The target is a DUF3850 domain-containing protein from Pseudomonas, possibly a single domain of it: MRKFKLKFKYDADDMNPKTLETDRSIKVGDAVELEDGFWYGVMEIRILKRDIQLILSKSSQDAEEAKLVMMQLLSD

The starting antibody Fv, with heavy and light chains each numbered sequentially, is: VH: QVQLQQSGAELMKPGASVKISCKSTGYTYTEIIDEWIKQRPGHGLEWIGEIDLYSGKTNYNEKFKGKATFTADTSSNTAYMQLSSLTFEDSAVYYCARFVYSRKRPSTFYWGQGTSVTVSS VL: DIVMTQSPSSLSASLGGRVTITCKASQDIHSVVGWYQHRPGKGPRLLIHYASILQPGIPSRFSGGGSGRDYSFNISNLEPEDIATYYCLQMSRTDTFGGGTKLEIK

Predicted starting complex, target first:
């Protein structure tokens, strides 16, 4: 089980989940479902000294939508 | 290619102070944390603390508070550790290491060659 | 402060063999642990970070695992260049080295 810190690039809110604990292998481009019931694209993974950060795209209703929204935002 | 260059060996008397430097070749990075590690002869490694070169934020091992002081000069990519009130127990090899993060490069650690400090009467 | 208890303090093993080194943390460190190699005449080298993440350029015969307070490090297919002292390092809040393990190859 690995702990990820969550950074919400577009949907920052004090009520957002702050971490994700999972055994899942997560890569840039994946979509993750958080405990708030929304899906987020993983735009960037920062492997820092003391934590691993997931930089998350906009919230979406499902994994496919999250990926599409993220791809559109990355392409500008 | 990043390399860390530490200042040369120091022969010091008890009660004196010494300042050790650690310099990297110039790349622009988004986060650089400079680490300091002590190794006494016949002993293992001991973490002294760290400094964030951009923010100046420090984090010290409690054992070394009051003994070690970190400073940095970001314009020259140089970090410093000053050891004060030297005693025979401060005789060691001191390593610097750097954790470096950039969006364009994988996160990694770089190590200096070590600086020998000898404290004797 | 977090104490790292590393075992064993020394090892002797044969070429091509396998060794296991363990570290126990005094509290949960959430896998924020690295494994370092310190060969004579060279600076320390990070092999593994976050318990199991192999660093760039490090051979896959080095591996690590564990969680919570209990962590392990393995070297398989031992080679002569593996003669070194190995350290675990917890990095969860501050850093704490384990006592080290001196590896000899007979």
């Amino acid at each position: 089980m690995r702990k990820f810190k969550l950074k919400f690039k577009y949907d920052a809110d004090d009520m957002n989940p702050k971490t994700l604990e999972t055994d899942r292998s997560i890569k840039v481009g994946d979509a993750v479902e958080l405990e708030d019931g929304f899906w987020y694209g993983v735009m960037e993974i920062r492997i820092l000294k003391r934590d691993i950060q997931l930089i998350l795209s906009k919230s979406s209703q499902d994994a496919e939508e999250a990926k599409l929204v993220m791809m559109q935002l990355l392409s500008d | 290619q990043v390399q860390l260059q530490q200042s040369g060996a120091e022969l010091m008397k008890p009660g004196a102070s010494v300042k050790i430097s650690c310099k990297s070749t110039g790349y622009t990075y988004t986060e650089i944390i400079d680490e300091w590690i002590k190794q006494r002869p016949g002993h293992g490694l001991e973490w002294i603390g760290e400094i964030d070169l951009y923010s100046g934020k420090t984090n010290y091992n409690e054992k070394f508070k009051g003994k070690a002081t970190f400073t940095a000069d970001t314009s020259s990519n140089t970090a410093y550790m000053q050891l004060s009130s030297l005693t025979f127990e401060d005789s060691a090899v001191y390593y610097c290491a750097r954790f470096v993060y950039s969006r364009k490069r994988p996160s990694t650690f770089y190590w200096g060659q070590g600086t020998s400090v000898t404290v004797s009467s | 402060d977090i104490v790292m208890t590393q075992s064993p303090s020394s090892l002797s093993a044969s070429l091509g063999g396998r060794v296991t080194i363990t570290c126990k943390a005094s509290q949960d460190i959430h896998s924020v642990v690295g494994w370092y190699q310190h060969r004579p005449g060279k600076g320390p080298r990070l092999l593994i970070h976050y318990a199991s993440i192999l660093q760039p350029g490090i051979p896959s015969r080095f591996s690590g695992g564990g969680s919570g307070r209990d962590y392990s490090f393995n070297i398989s297919n031992l080679e002569p260049e593996d003669i070194a002292t190995y350290y675990c390092l917890q990095m969860s809040r501050t850093d704490t080295f384990g006592g080290g393990t001196k590896l000899e190859i007979k």

Every structure and binding effect described here is inferred by computation, not observed in an experiment.

Light R93, in CDR-L3, hydrogen-bonds through its backbone to target R50. Is R93K likely to harm binding? No, it is likely neutral, and the starting design stays. Lysine keeps the same bond, as expected when the contact comes from the main chain.

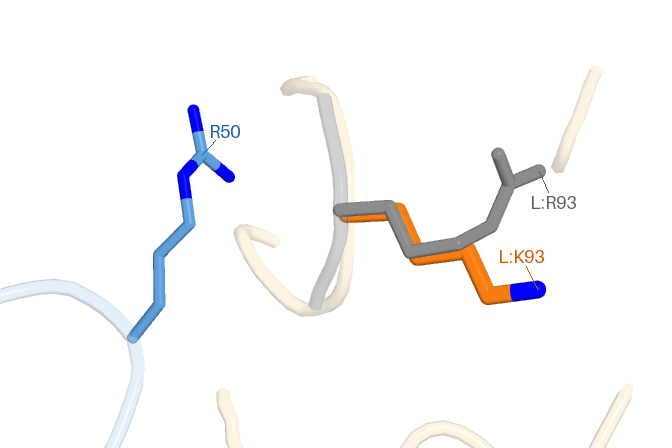
Light R93K beside target R50, with the old side chain in gray, the new one in orange and the target in blue. Each close-up shows one of several predicted models, with close polar atoms joined by dashes; the text follows the consensus of the predictions, so the two can differ.

Heavy R103 sits near the like charge of target R46, light H49 hydrogen-bonds to the backbone of target K49, and light D95 forms salt bridges with target K49 and R50. Assume heavy R103Y, light H49Y and light D95E are introduced together. Is binding predicted to drop? Yes, and the substitutions are discarded. Heavy Y103 rests against target E44 and light E95 keeps both bridges, but light Y49 loses the hydrogen bond, while heavy E35 and light M91 stop packing against target K49. A looser hold on that lysine may explain the drop.

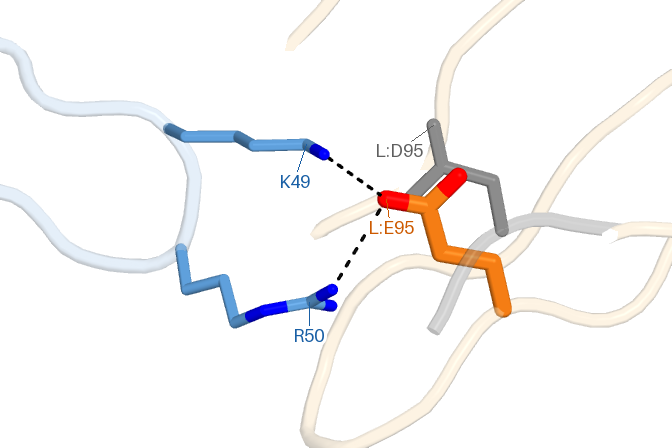
Light D95E with target K49 and R50.

Light H30, in CDR-L1, has no steady contact with the target. What consequence does H30W have? Binding is predicted to strengthen, making this the best design so far. The tryptophan lies against target M1, K3 and E21. Its broad ring probably covers the nonpolar parts of these long side chains, adding a patch that histidine leaves unused.

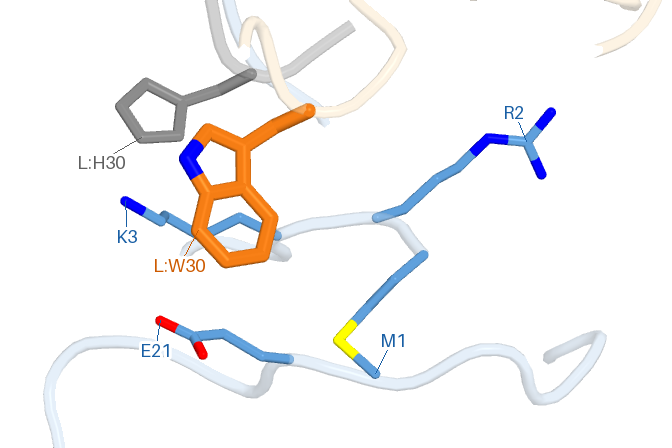
Light H30W with target M1, R2, K3 and E21.

Next door, light S31 only grazes target M1 and R2. What happens to binding in the S31R variant? It likely stays put, so serine remains. The arginine brings a like charge close to target R2, and light Y50 and S52 both lose hydrogen bonds to that residue. The contacts look poorer and do not explain the level result.

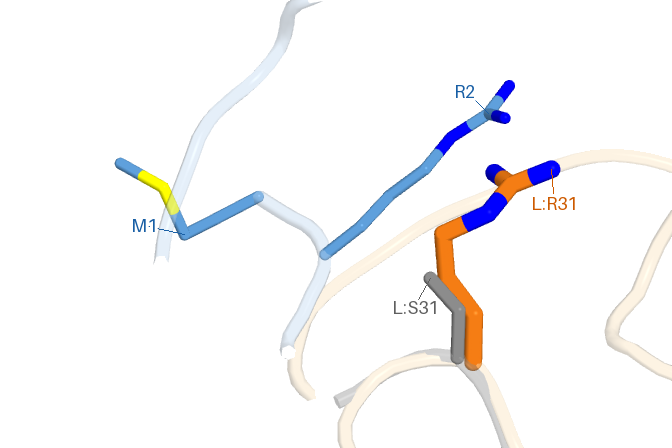
Light S31R with target M1 and R2.

Light Y50, in CDR-L2, contacts target I47, L48, D51 and I52, hydrogen-bonds to the target backbone from L48 to D51, and uses its own backbone to bond to target R2. How would you characterise the outcome of Y50R? Predicted binding is greatly impaired, and tyrosine stays. Arginine retains only the bonds to target L48 and D51 and the contact with I52, and neighbouring light H49 and S52 lose their hydrogen bonds too. A long, positive side chain probably fits badly among target R2, K49 and R50.

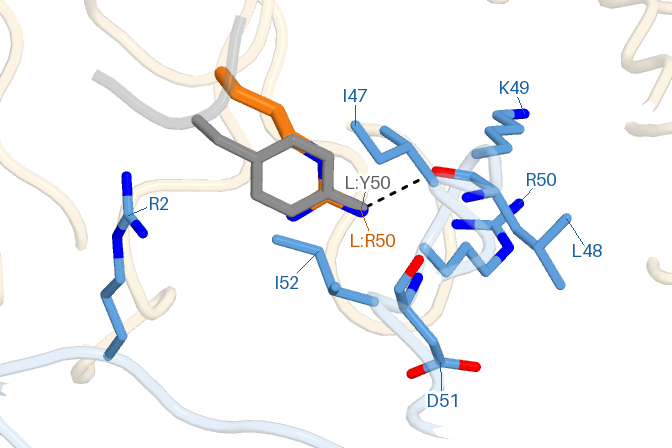
Light Y50R with target R2 and the stretch from I47 to I52.

Light I53 brushes target R2 and I47, light S92 brushes target R50, and light R93 has its backbone bond to that same arginine. Are light I53M, S92Y and R93N together likely to be harmful? No, they are likely beneficial, and all three enter the best design so far. Light M53 settles against target I47, and light Y92 hydrogen-bonds to target K3, although light N93 gives up the backbone bond. A flexible hydrophobic chain and a longer polar one may reach what their predecessors miss, but their shares cannot be separated.

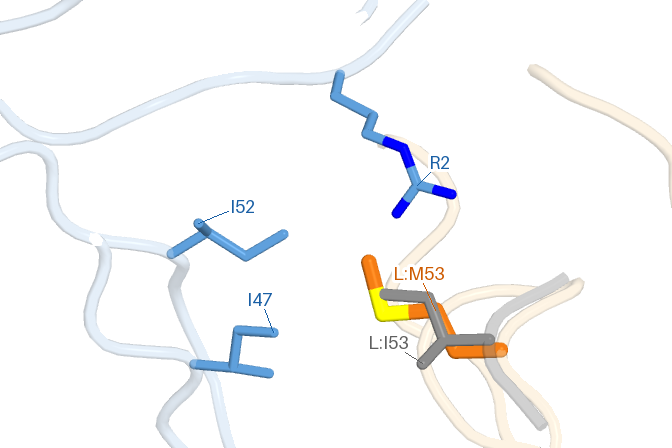
Light I53M with target R2, I47 and I52.

Light W30 covers target M1, K3 and E21. Assume W30F is introduced. Is binding predicted to drop? No, it is predicted to stay level, and tryptophan is retained. Phenylalanine lets go of target M1 but still meets K3 and E21, which suggests that those two contacts are enough.

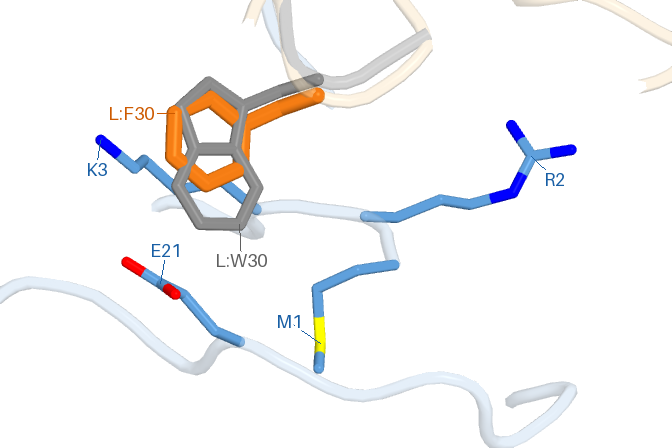
Light W30F with target M1, R2, K3 and E21.

Starting again from that tryptophan and its three partners, what consequence does light W30Y have? Essentially none is predicted, so the design stands. Tyrosine reaches target M1, K3 and E21 alike. With three aromatic residues performing similarly, a sizeable hydrophobic face seems to matter more than the particular ring.

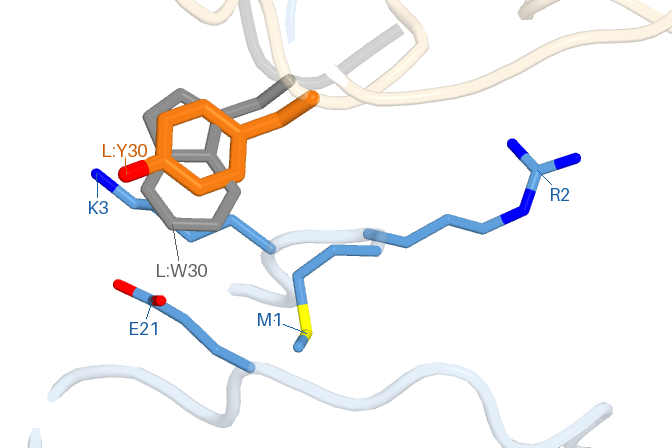
Light W30Y with target M1, R2, K3 and E21.

Heavy E31 and N59 make only glancing contact with target L48 and R50, respectively, while light D95 bridges to target K49 and R50. What happens to binding with heavy E31D, heavy N59Q and light D95F? It likely falls sharply, and none is kept. The complex can no longer be modelled with confidence, so there are no new contacts to read. The heavy substitutions are conservative, making the loss of an acid beside two positive charges the likeliest cause, though this round does not isolate it.

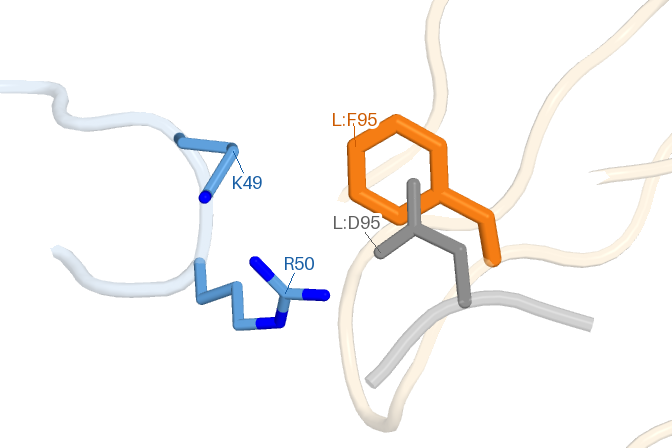
Light D95F with target K49 and R50.

Heavy Y101, in CDR-H3, hydrogen-bonds to target E44 and leans on R46 and L48, while light S52 hydrogen-bonds to target R2. How would you characterise heavy Y101K combined with light S52W? Predicted binding is impaired, and the pair is set aside. The lysine merely skims target I47 and L48, and the tryptophan rests on target R2 without a hydrogen bond. Heavy R103 also loses a salt bridge to target E44, and light Y50 its bond to target R2. Either the lost packing or the lost polar contacts could be responsible.

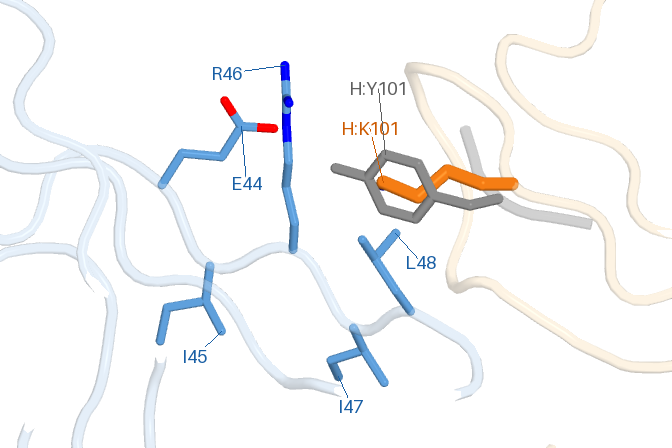
Heavy Y101K with target E44, I45, R46, I47 and L48.

Light Y50 still has its many contacts along target I47 to I52, and both it and light S52 hydrogen-bond to target R2. Are light Y50N and S52D likely to harm binding? No, they are likely beneficial, and this becomes the best design so far. Asparagine keeps only the backbone bond to target R2 and the contact with I52. The aspartate, however, forms a salt bridge with target R2, and light W30 now lies against that arginine too. A well-placed charge pair may outweigh the tyrosine's network, though neither substitution is tested alone.

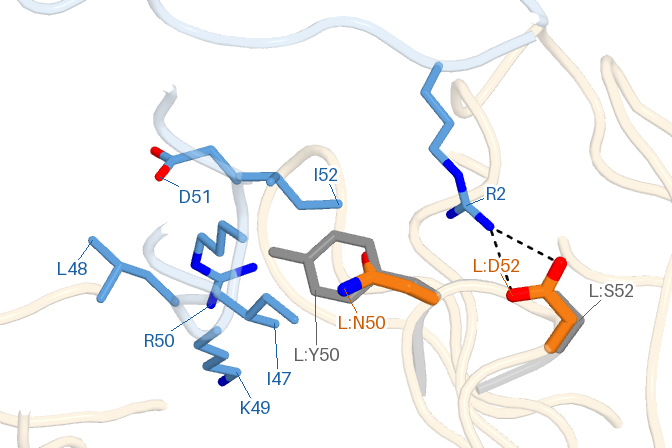
Light Y50N and S52D with target R2 and the stretch from I47 to I52.

Light H49, a framework residue, lies against target K49 and hydrogen-bonds to its backbone, while light N50 touches target R2 and I52. Assume light H49Q and N50S are introduced. Is binding predicted to drop? Yes, so both are left behind. Glutamine bonds to the backbone of target L48 instead, and serine keeps the bond to target R2 but loses I52. Heavy Y101 gains a hydrogen bond to target R46, apparently too little to replace the contacts with K49 and I52.

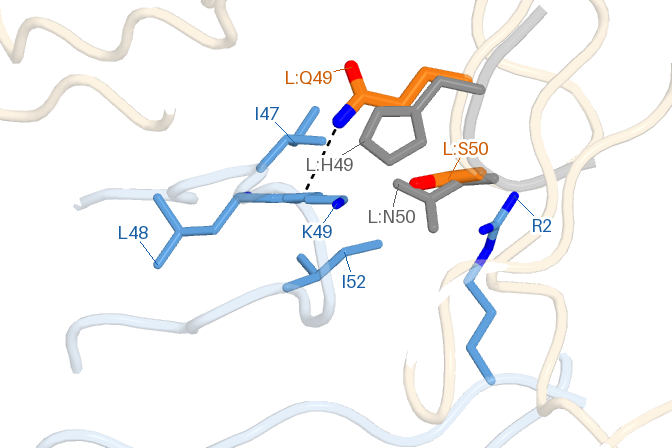
Light H49Q and N50S with target R2, I47, L48, K49 and I52.

Heavy Y101 rests on target R46 and L48. Light M91 lies along target K49 and bonds through its backbone to target R50. What consequence do heavy Y101D and light M91K have? Binding is predicted to weaken, and neither is adopted. The aspartate gains a salt bridge with target R46 and still touches L48. The lysine keeps the backbone bond but loses contact with target K49, as does the hydrogen bond from light H49. Placing a positive charge beside K49 may cost more than the new bridge provides.

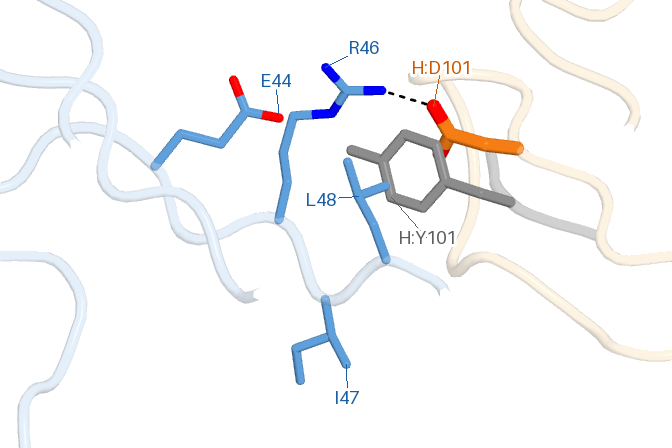
Heavy Y101D with target E44, R46, I47 and L48.

Light W30 now spans target M1, R2, K3 and E21, and light N50 touches target R2 and I52. What happens to binding if W30H and N50Y restore the starting residues? It likely goes down a long way, and the reversal is not kept. Tyrosine recovers its extensive network, but histidine scarcely reaches target E21, and light Y92 loses its bond to target K3. The uncovered patch is a plausible cause, although tyrosine might also suit its new neighbour, light D52, poorly.

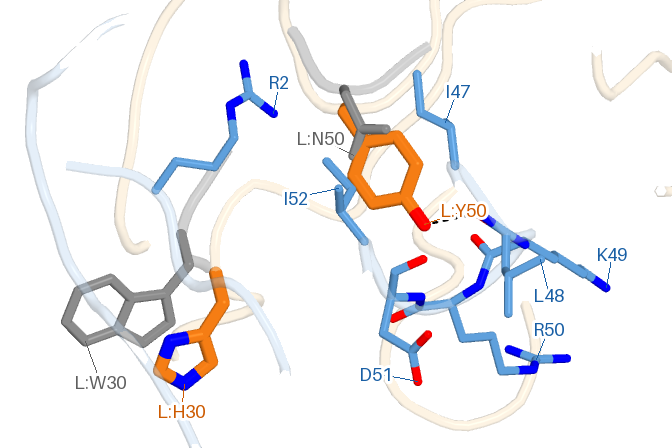
Light N50Y, made together with W30H, with target R2 and the stretch from I47 to I52.

In CDR-H3, heavy F99 presses against target L48 and K49, and heavy F109 lightly touches K49. How would you characterise F99S with F109Y? Predicted binding is impaired, so both phenylalanines stay. Neither replacement makes more than faint contact, and light H49 loses its hold on target K49. The ring at heavy 99 probably provides a hydrophobic wall for the leucine and the lysine's carbon chain, which serine is too small to supply.

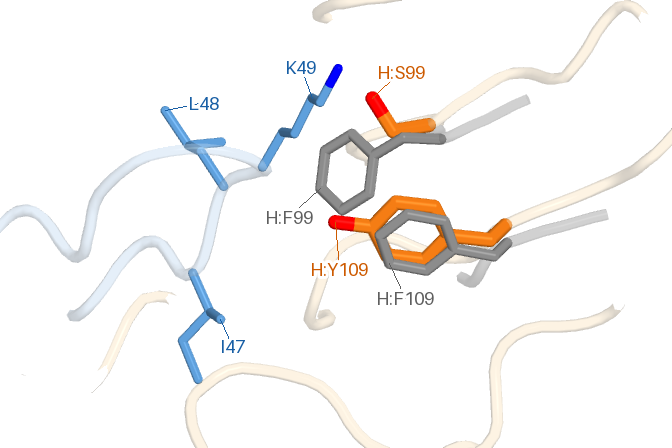
Heavy F99S and F109Y with target I47, L48 and K49.

Light W30 has two basic residues, target R2 and K3, among its four partners. Is W30D likely to harm binding? Yes, the predicted loss is large, and tryptophan stays. Aspartate touches only target K3, without a salt bridge, and light Y92 again loses its bond to that lysine. A short acid covers little surface and may be repelled by target E21. Nearby positive charges do not guarantee that an acid will help.

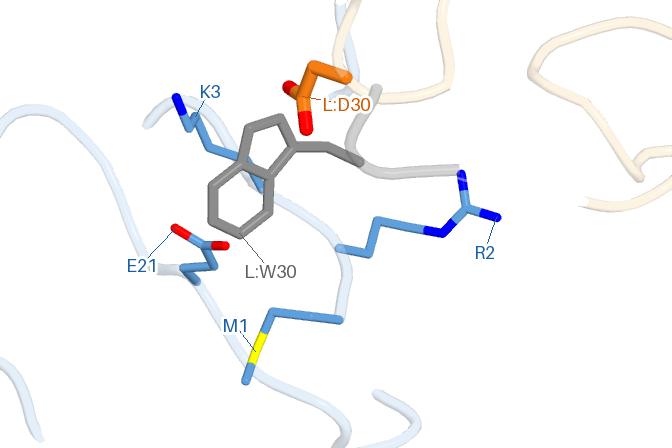
Light W30D with target M1, R2, K3 and E21.

Heavy I33, in CDR-H1, rests against target K49. Assume I33V is introduced. Is binding predicted to drop? No, it is predicted to stay level, and isoleucine remains. The shorter valine has no steady target contact, suggesting that this part of the lysine's surroundings contributes little.

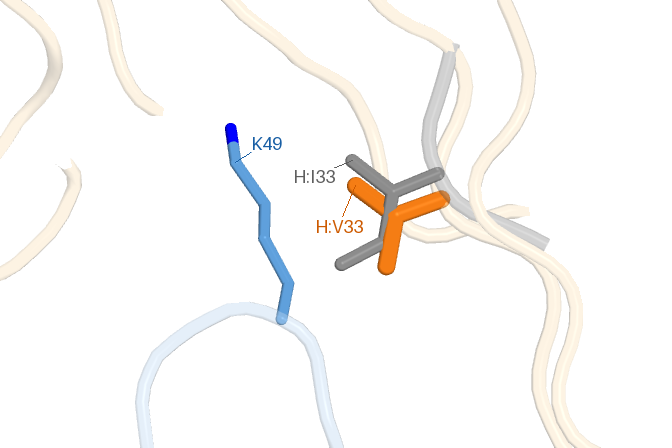
Heavy I33V with target K49.

Heavy I33 touches target K49, heavy Y101 touches target R46 and L48, and light Y92 hydrogen-bonds to target K3. What consequence do heavy I33L, heavy Y101R and light Y92F have together? Predicted binding is about unchanged, and they are not carried forward. Leucine and arginine preserve the packing, though the arginine brings a like charge near target R46. Phenylalanine loses the bond to target K3. Unless the effects cancel, that bond is dispensable and heavy 101 can tolerate a positive charge when its packing survives.

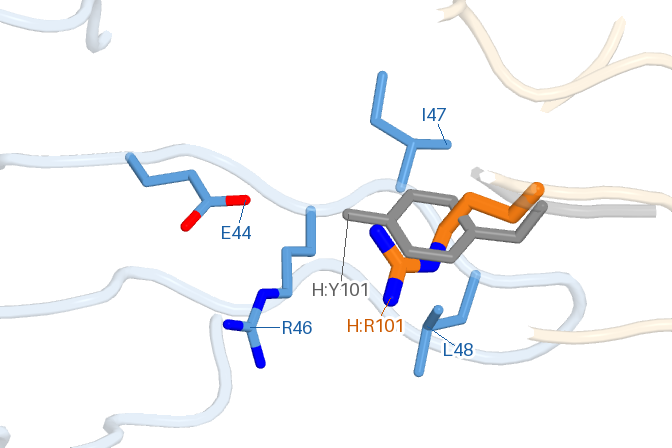
Heavy Y101R with target E44, R46, I47 and L48.

The best design overall carries light H30W, Y50N, S52D, I53M, S92Y and R93N, with the heavy chain unchanged. It has a confidently modelled interface and is predicted to bind far better than the starting design: VH: QVQLQQSGAELMKPGASVKISCKSTGYTYTEIIDEWIKQRPGHGLEWIGEIDLYSGKTNYNEKFKGKATFTADTSSNTAYMQLSSLTFEDSAVYYCARFVYSRKRPSTFYWGQGTSVTVSS VL: DIVMTQSPSSLSASLGGRVTITCKASQDIWSVVGWYQHRPGKGPRLLIHNADMLQPGIPSRFSGGGSGRDYSFNISNLEPEDIATYYCLQMYNTDTFGGGTKLEIK

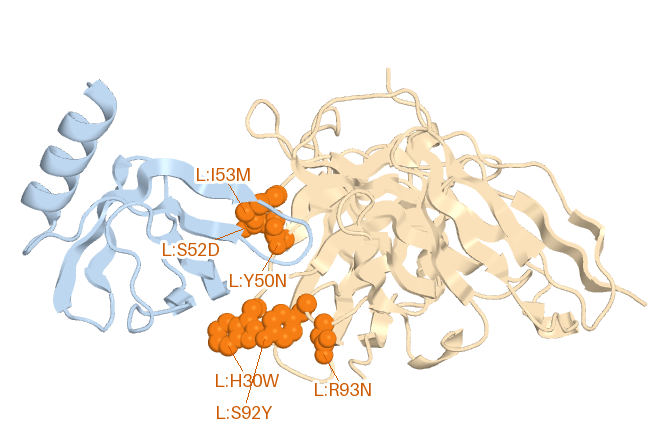
The whole final complex, with the target in pale blue, the binder in pale orange and side chains that differ from the start as orange spheres.

What does this target want from a binder? The predictions favor an acidic pocket for its K49 and R50, formed by heavy E35, heavy E50 and light D95. Around target L48 and K49 they favor nonpolar support from heavy F99 and light M91, with histidine at light 49 bonding to the lysine's backbone. Heavy 101 appears to need a side chain that packs against target R46 and L48.

At the target's N-terminus, the best-supported preference is a large hydrophobic aromatic at light 30, whether tryptophan, phenylalanine or tyrosine. Aspartate at light 52, facing target R2, is favored in combination with asparagine at light 50. Methionine at light 53, against target I47, and an aromatic at light 92 also have support only from combined substitutions, while heavy 33 and light 93 seem tolerant.

The predictions argue against histidine or aspartate at light 30 and arginine at light 50. Less directly, they argue against removing the acid at light 95, putting lysine at light 91 or otherwise loosening the enclosure around target K49.